# A nanobody against a Flammeovirga DUF4286 protein

The target is a DUF4286 domain-containing protein from Flammeovirga.

Target sequence: MIIYNISFHVDDEVLSTWKEWMKTYFIPEVTNTKCFKSHKLMKLLSEKAEATGSNFALMLDVESLSNADRFMRQHEQSLHIQLKQKFGEKVSQFRSVLREETI

Starting nanobody, numbered sequentially along the chain: QVQLQESGGGLVQAGGSLRLSCAASGYTSSIDTTGWYRQAPGKEREFVAAIGSRGETYYADSVKGRFTISRDNAKNTVYLQMNSLKPEDTAVYYCAADLNTWSYTTYWGQGTQVTVSS

A model of the two together, with the target as the first chain:
Amino acid sequence: MIIYNISFHVDDEVLSTWKEWMKTYFIPEVTNTKCFKSHKLMKLLSEKAEATGSNFALMLDVESLSNADRFMRQHEQSLHIQLKQKFGEKVSQFRSVLREETI
Amino acid sequence: QVQLQESGGGLVQAGGSLRLSCAASGYTSSIDTTGWYRQAPGKEREFVAAIGSRGETYYADSVKGRFTISRDNAKNTVYLQMNSLKPEDTAVYYCAADLNTWSYTTYWGQGTQVTVSS
């Protein structure tokens, strides 16, 4: 199983707006690319007292590395720029691609 | 690391034009997009325009039709041609490069002042 993970750090002042934008725009746009089988939005739980903002992971189940590559080449740049247009520096993102490891 | 140096800012009358330049140096092969942001006094920094490594262009609605972003790959330089300037365009303009890396790291220039007088 291969997971395309997009992580977000979201400042408190934009959290509600970001959640709505994820629901109504970003996730629909990602799923409409047909690059992924399913998605799950996860919140990172933290105990650090000094921590600000909230961290999330959008875990996208990808059928193949070629679908992940197509998403990166054709769609990701536009989506990243739109995040920057809407939220500026109050939301940052990070990505990783993960393969299930058999032990 | 990526270093960015802006130039071409200045004072111009409304209706005038300026061309901003952003010269990139360092590990520039990992740049996904290079773009321009602006910050007026007391306001948050806002997106203006960006150009992708394959030539895709992106513009804020407020500048469409007036500003044109372009790139000279031989010089690692991105240009912002600003036409039909308005007093509302007065800001510090920052060049920014977003890397195509796992962290989406953004490198910023030091900024160049654009002042549009009425």

Every structure and outcome here comes from computer prediction, and none has been tested by experiment.

## CDR3 along the target's helix and strand

The binder's D98 only grazes H80, I81 and K84 on the target's helix. Is D98E positive, negative or null for predicted affinity?

Prediction: positive, most likely. E98 hydrogen-bonds to target H80, and binder T101 and Y104 gain bonds to the target's strand. The extra methylene probably brings the carboxylate within reach. This mutant becomes the incumbent, the best design so far and the base for the next swap.

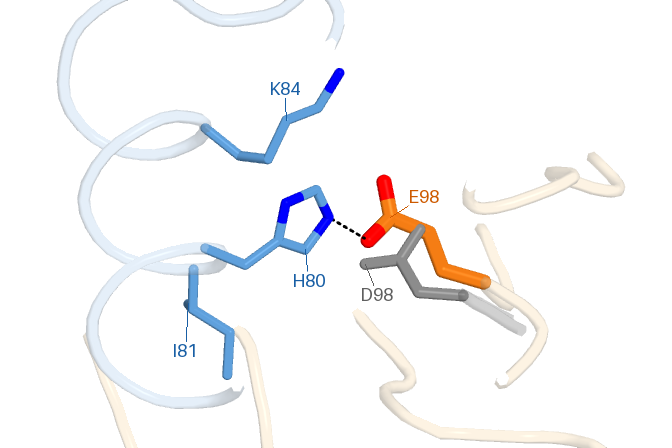
D98E near H80, I81 and K84, with the old side chain gray, the new one orange and target residues blue. Dashes in these pictures mark polar contacts in a single prediction; the text goes by what most predictions agree on, which may be fewer bonds.

The binder's N100 hydrogen-bonds to R95 on the target's strand. Were it to carry N100L, how would it fare?

Prediction: likely far worse than the incumbent. No reliable pose emerges, so there are no new contacts to read. Leucine's side chain cannot hydrogen-bond, which may be the cost.

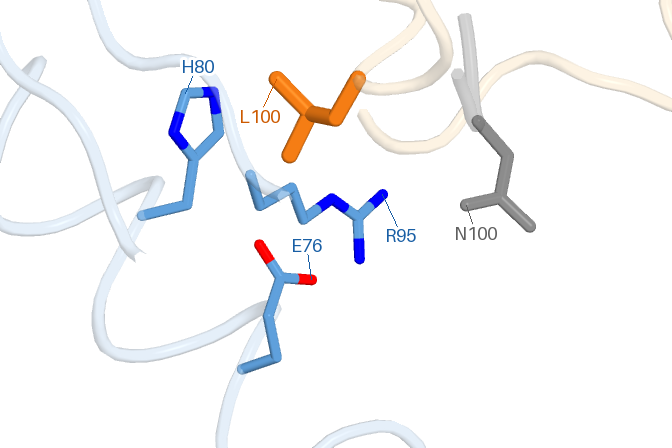
N100L laid onto the earlier pose, near target E76, H80 and R95.

The binder's W102 lies against target M72, R95, S96 and V97, and pairs its backbone with R95. What does W102R do to complex formation?

Prediction: complex formation is favoured, and the swap is kept. R102 retains the backbone pairing and rests on target F94. The pairing may matter more than the large ring, though the contacts leave the gain unexplained.

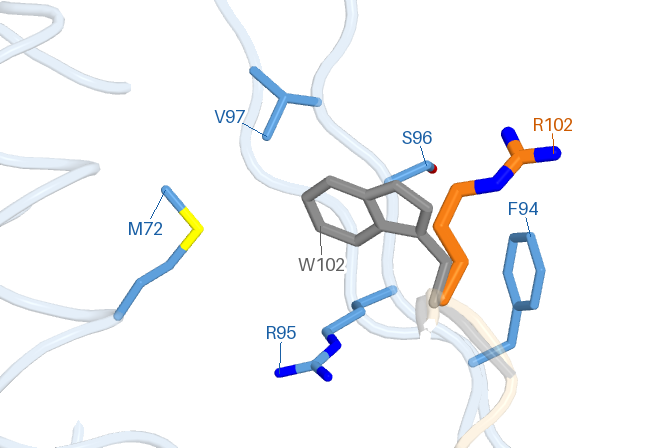
W102R with target M72, F94, R95, S96 and V97.

With R102 in place, the binder's N100 still bonds to target R95. Does N100L now favour or disfavour binding?

Prediction: it strongly disfavours binding. L100 touches target E76, H80 and Q93 and pairs backbones with R95, while binder D32 gains a salt bridge to R95. However, binder T101 loses its bond to R95, and D32 a bond to target Q77. The new contacts apparently cannot replace that polar network.

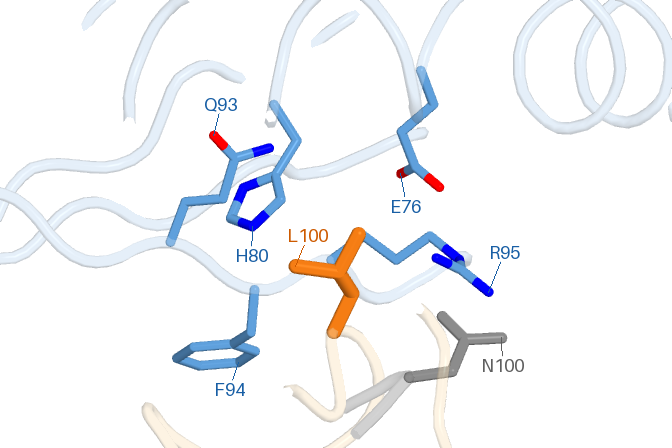
N100L with target E76, H80, Q93, F94 and R95, the old binder laid onto the new pose.

## CDR2 and CDR1 around target Q77

The binder's S53, in CDR2, only brushes target Q77. Would S53N weaken or strengthen the modelled grip?

Prediction: neither, so the incumbent stays. N53 hydrogen-bonds to Q77, but binder S103 loses touch with target F94, and Y104 loses its bond to target Q93. Gain and losses may cancel.

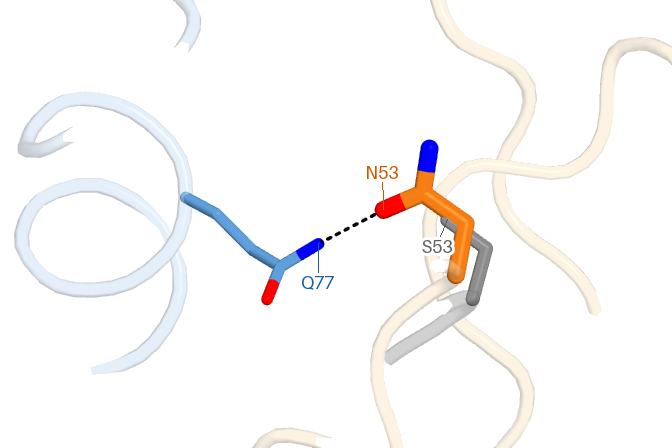
S53N beside target Q77.

The binder's T33, in CDR1, rests on target Q77. A colleague expects T33V to bind more poorly than the incumbent. Is that so?

Prediction: no, it binds more strongly and becomes the incumbent. V33 contacts both Q77 and target I81. Replacing a hydroxyl with a methyl plausibly suits the greasy isoleucine. The neighbours adjust too: binder S53 bonds to Q77, Y58 moves its bond from Q77 to target S78, and F47 shifts from I81 to target K84.

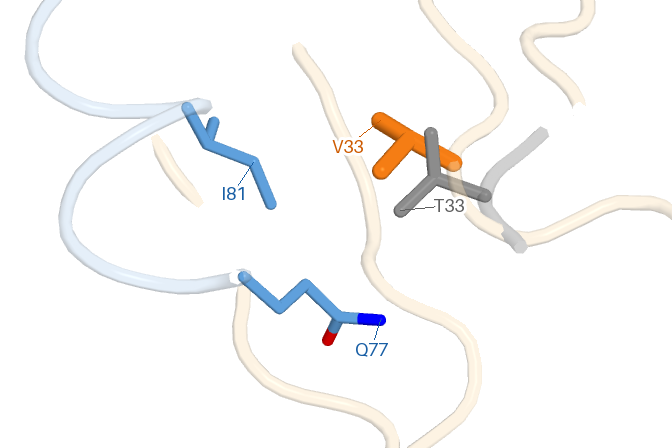
T33V with target Q77 and I81.

## CDR3 and its flank

In the incumbent carrying V33, binder N100 keeps its bond to target R95. Is N100L positive, negative or null for predicted affinity here?

Prediction: negative, most likely. L100 lies against target Q77 and H80 and bonds to R95 through its backbone, while binder D32 loses a bond to Q77 and R102 leaves target F94. Leucine has now lost in three backgrounds, which suggests that the polar amide itself matters.

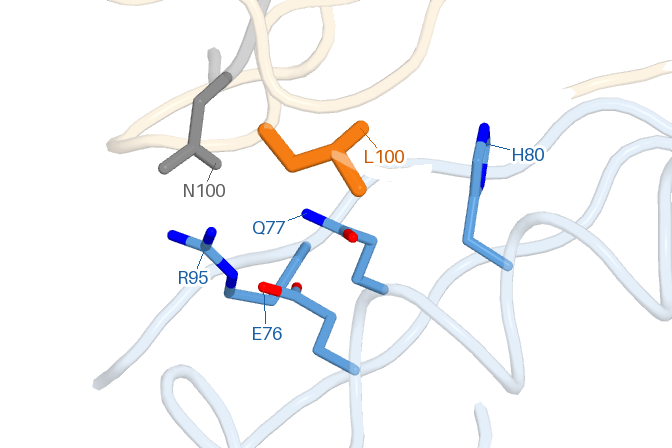
N100L with target E76, Q77, H80 and R95.

The binder's T106 has no lasting contact with the target. How would a T106V mutant fare?

Prediction: likely far worse than the incumbent. V106 makes no lasting contact either, but the adjustments of binder F47, S53 and Y58 that came with V33 largely reverse. Direct contacts cannot explain the drop; perhaps the hydroxyl helps shape CDR3.

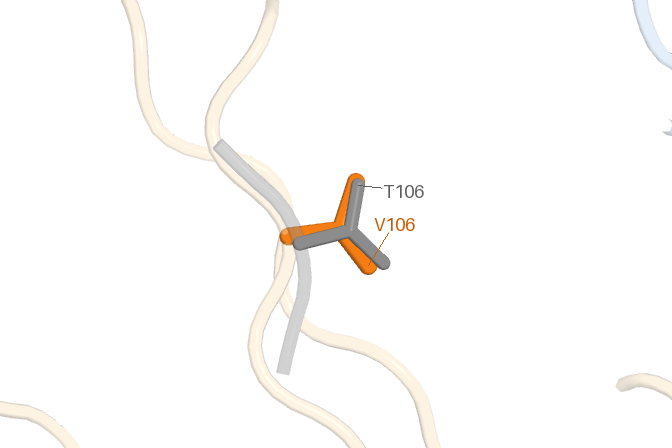
T106V, with no target residue close enough to draw.

The binder's S103 leans on target F94. What does S103P do to complex formation?

Prediction: complex formation is strongly disfavoured, and the model finds no dependable pose. Proline restricts the backbone and lacks an amide hydrogen, so it may distort the segment that pairs with the target's strand.

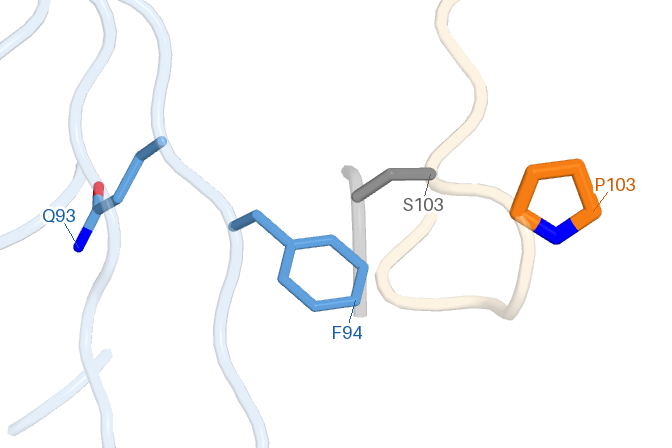
S103P laid onto the earlier pose, near target Q93 and F94.

## CDR2 against the helix

The binder's Y58 hydrogen-bonds to target S78 and covers I81, Q82 and Q85. Does Y58N favour or disfavour binding?

Prediction: it disfavours binding. N58 still touches I81 and Q85 and bonds to Q82, while binder E56 takes over the bond to S78. With those hydrogen bonds available, the likely loss is the ring's broad surface against the helix.

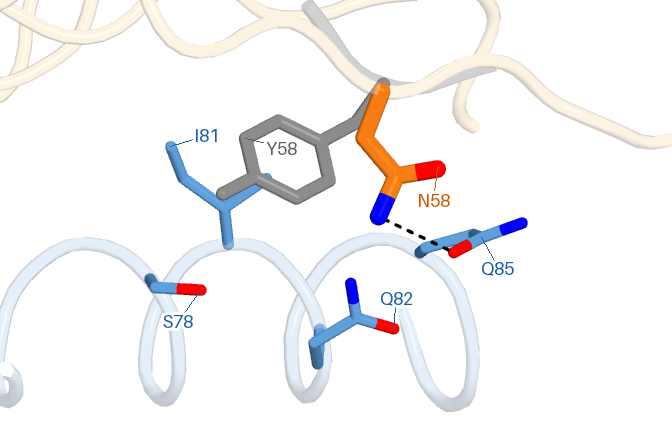
Y58N with target S78, I81, Q82 and Q85.

The binder's R54 bonds to the backbone of target R73 and lies against Q77. Would R54N weaken or strengthen the modelled grip?

Prediction: neither; the grip is essentially unchanged and the incumbent stands. N54 gives up R73 and makes a backbone hydrogen bond with Q77. The arginine's length and charge appear dispensable.

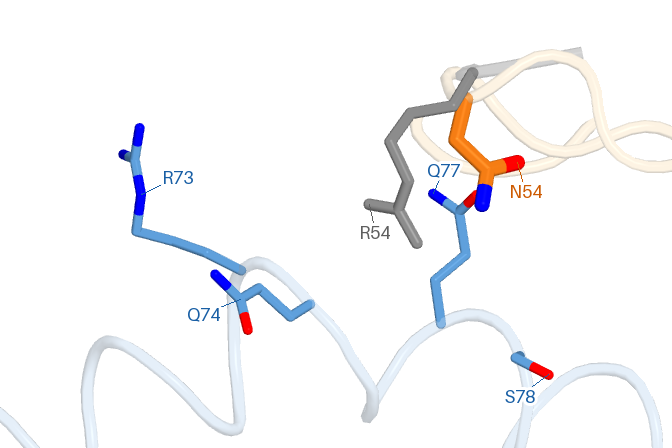
R54N with target R73, Q74, Q77 and S78.

## CDR3 beside target R95

The binder's T101 makes a backbone hydrogen bond with target R95. Is a colleague justified in expecting T101S to bind more poorly?

Prediction: yes, binding is weaker. S101 keeps the bond, but binder F47, S53 and Y58 slip back to their contacts from before V33. Threonine's branched side chain may steady the loop in a way serine cannot.

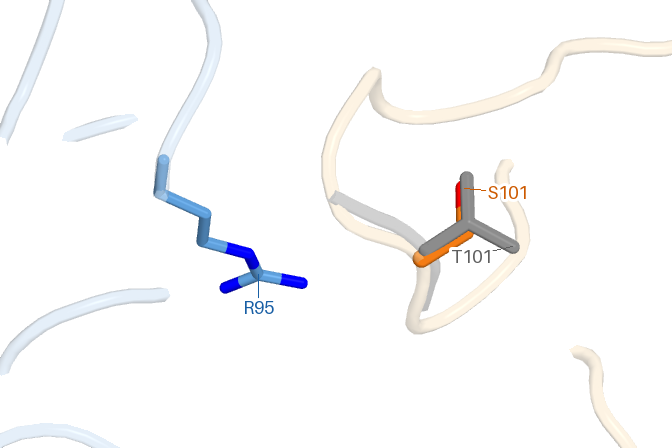
T101S beside target R95.

Consider T101E, at the same binder position bonded to target R95. Is it positive, negative or null for predicted affinity?

Prediction: strongly negative, most likely. Despite their opposite charges, E101 forms no salt bridge with R95 and hardly reaches it, and the backbone bond is gone. As with serine, losing the branch may unsettle the loop.

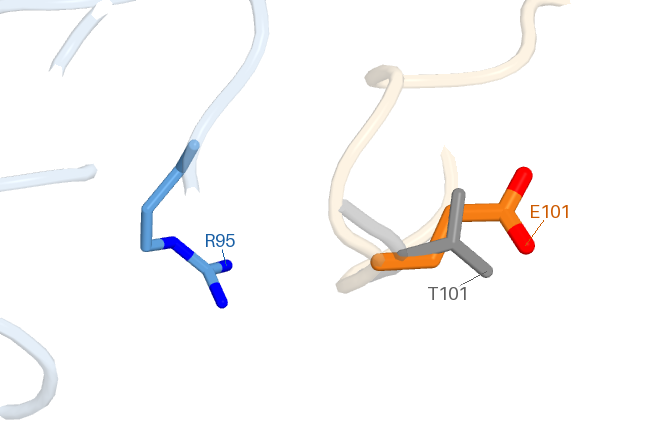
T101E beside target R95.

## CDR2 near target R73

Return to the binder's R54, which touches target R73 and Q77. Were it to become histidine, how would the R54H mutant fare?

Prediction: likely on par with the incumbent, which stays. H54 merely skims Q77, further suggesting that the bond to R73 adds little.

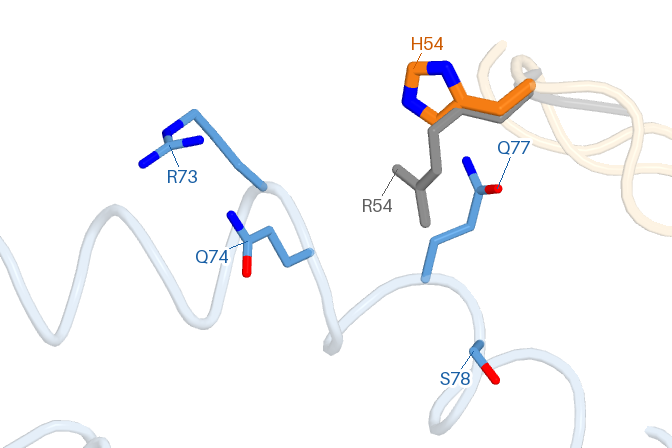
R54H with target R73, Q74, Q77 and S78.

## CDR3 between helix and strand

The binder's Y104 hydrogen-bonds to target E76 and nestles among E76, H80, Q93 and R95. What does Y104R do to complex formation?

Prediction: complex formation is strongly disfavoured. R104 touches and bonds to H80 alone, and binder T101 loses its bond to R95. A flexible, charged chain probably cannot bridge helix and strand as the flat ring does.

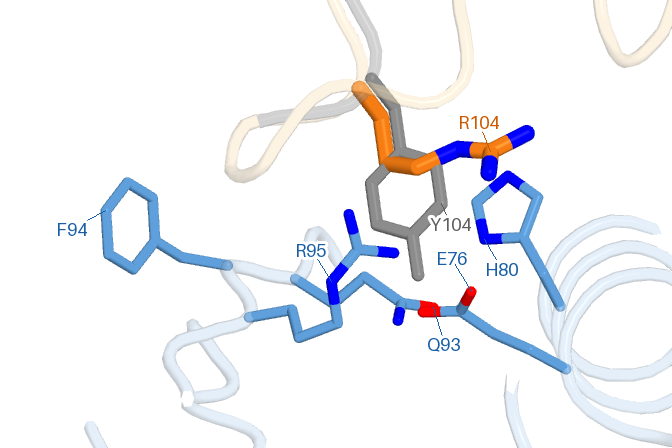
Y104R with target E76, H80, Q93, F94 and R95.

Take the same binder tyrosine, bonded to the target's acidic E76. Does Y104K favour or disfavour binding?

Prediction: it strongly disfavours binding. K104 forms a salt bridge with E76 and touches target H80 and Q93, but its positive charge sits close to target R95. Repulsion may contribute, though both swaps here point to the missing ring.

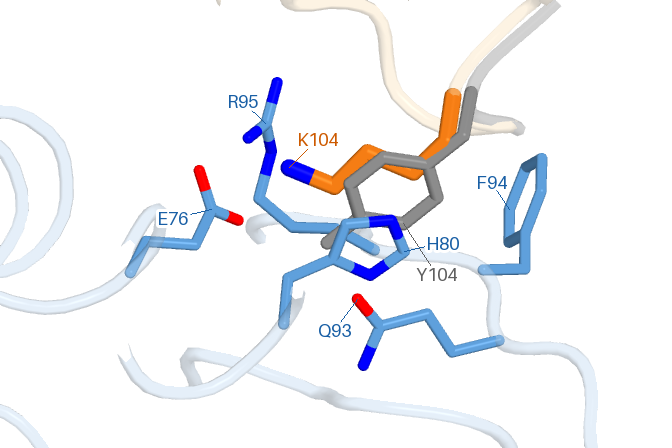
Y104K with target E76, H80, Q93, F94 and R95.

## Positions facing the helix

The binder's G52, in CDR2, makes only faint contact with target Q77 and I81. Would G52T weaken or strengthen the modelled grip?

Prediction: it weakens it. T52 gains contact with Q77, so the contacts do not account for the decline. A branched side chain may crowd this spot or strain a backbone suited to glycine.

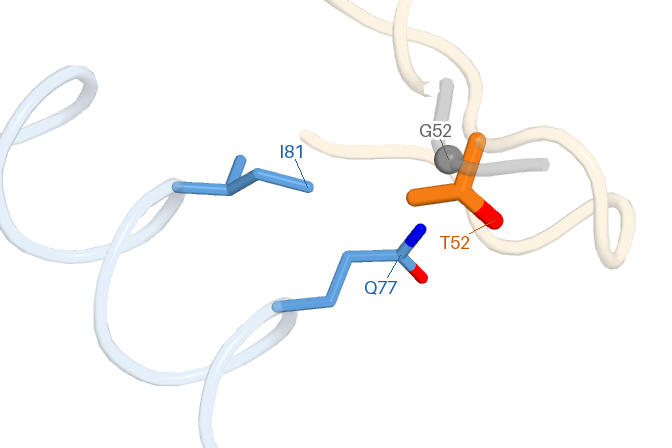
G52T with target Q77 and I81.

The binder's E98 lies against target H80, hydrogen-bonds to it and forms a salt bridge with K84. A colleague thinks E98W binds more poorly. Should we agree?

Prediction: yes, it binds far more poorly. W98 spreads over target H80, I81 and K84 but loses both polar links, and the salt bridge from binder R45 to target E89 also goes. The site seems to need a carboxylate with enough reach, for which bulk is no substitute.

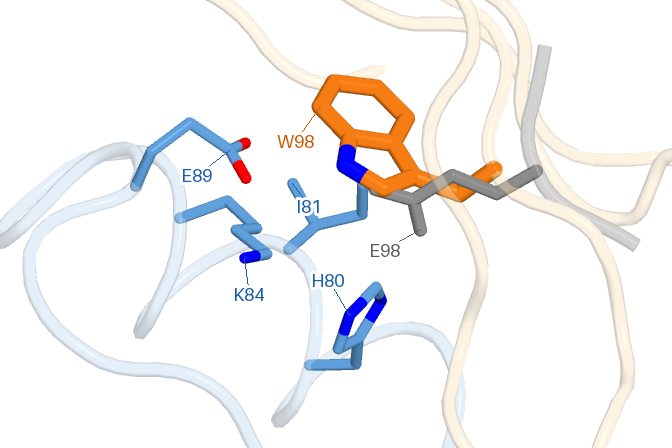
E98W with target H80, I81, K84 and E89.

The incumbent's R54 still bonds to target R73 and rests on Q77. Is R54M positive, negative or null for predicted affinity?

Prediction: negative, most likely. M54 holds no lasting target contact, and binder D32 loses its backbone bond with Q77. Since asparagine and histidine are tolerated, this position probably prefers a polar side chain.

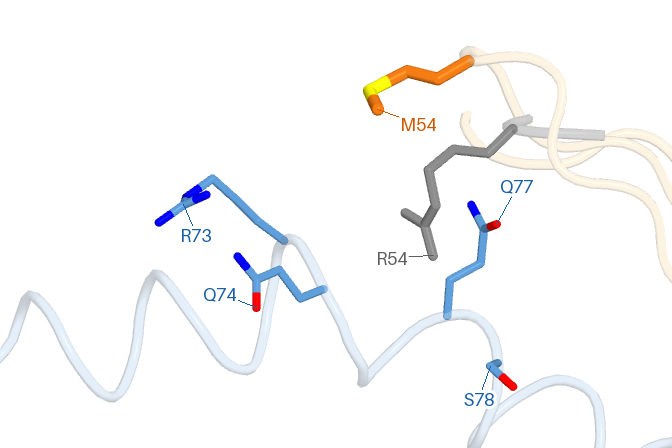
R54M with target R73, Q74, Q77 and S78.

## What the target asks of a binder

The best design carries D98E, W102R and T33V. It is predicted to bind far better than the starting nanobody, with a confidently modelled interface.

Final sequence: QVQLQESGGGLVQAGGSLRLSCAASGYTSSIDVTGWYRQAPGKEREFVAAIGSRGETYYADSVKGRFTISRDNAKNTVYLQMNSLKPEDTAVYYCAAELNTRSYTTYWGQGTQVTVSS

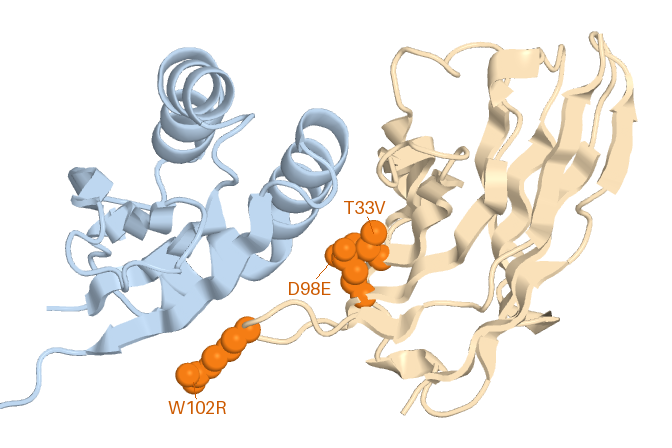
The final complex, target pale blue and binder pale orange, with side chains that differ from the start as orange spheres.

The predictions favour a binder that holds both the target's helix and its strand. In CDR3, they favour glutamate at 98 to reach target H80 and K84, and tyrosine at 104 between target E76 and R95. Along the strand, they favour a polar amide at 100, branched threonine at 101, and arginine over tryptophan at 102, with its backbone paired to R95.

Against the helix, they favour small, hydrophobic valine at binder position 33, an aromatic ring at 58 and glycine at 52. Position 53 accepts serine or asparagine, and 54 accepts several polar residues. Framework E44 and R45 form modelled salt bridges with target K90 and E89, though neither is swapped here.

The predictions argue against hydrophobic replacements at binder positions 54, 98, 100 and 106, proline at 103, and positive charge in place of the ring at 104. An added contact offers little when it comes at the expense of the hydrogen bonds and loop shape that seem to hold CDR3 in place.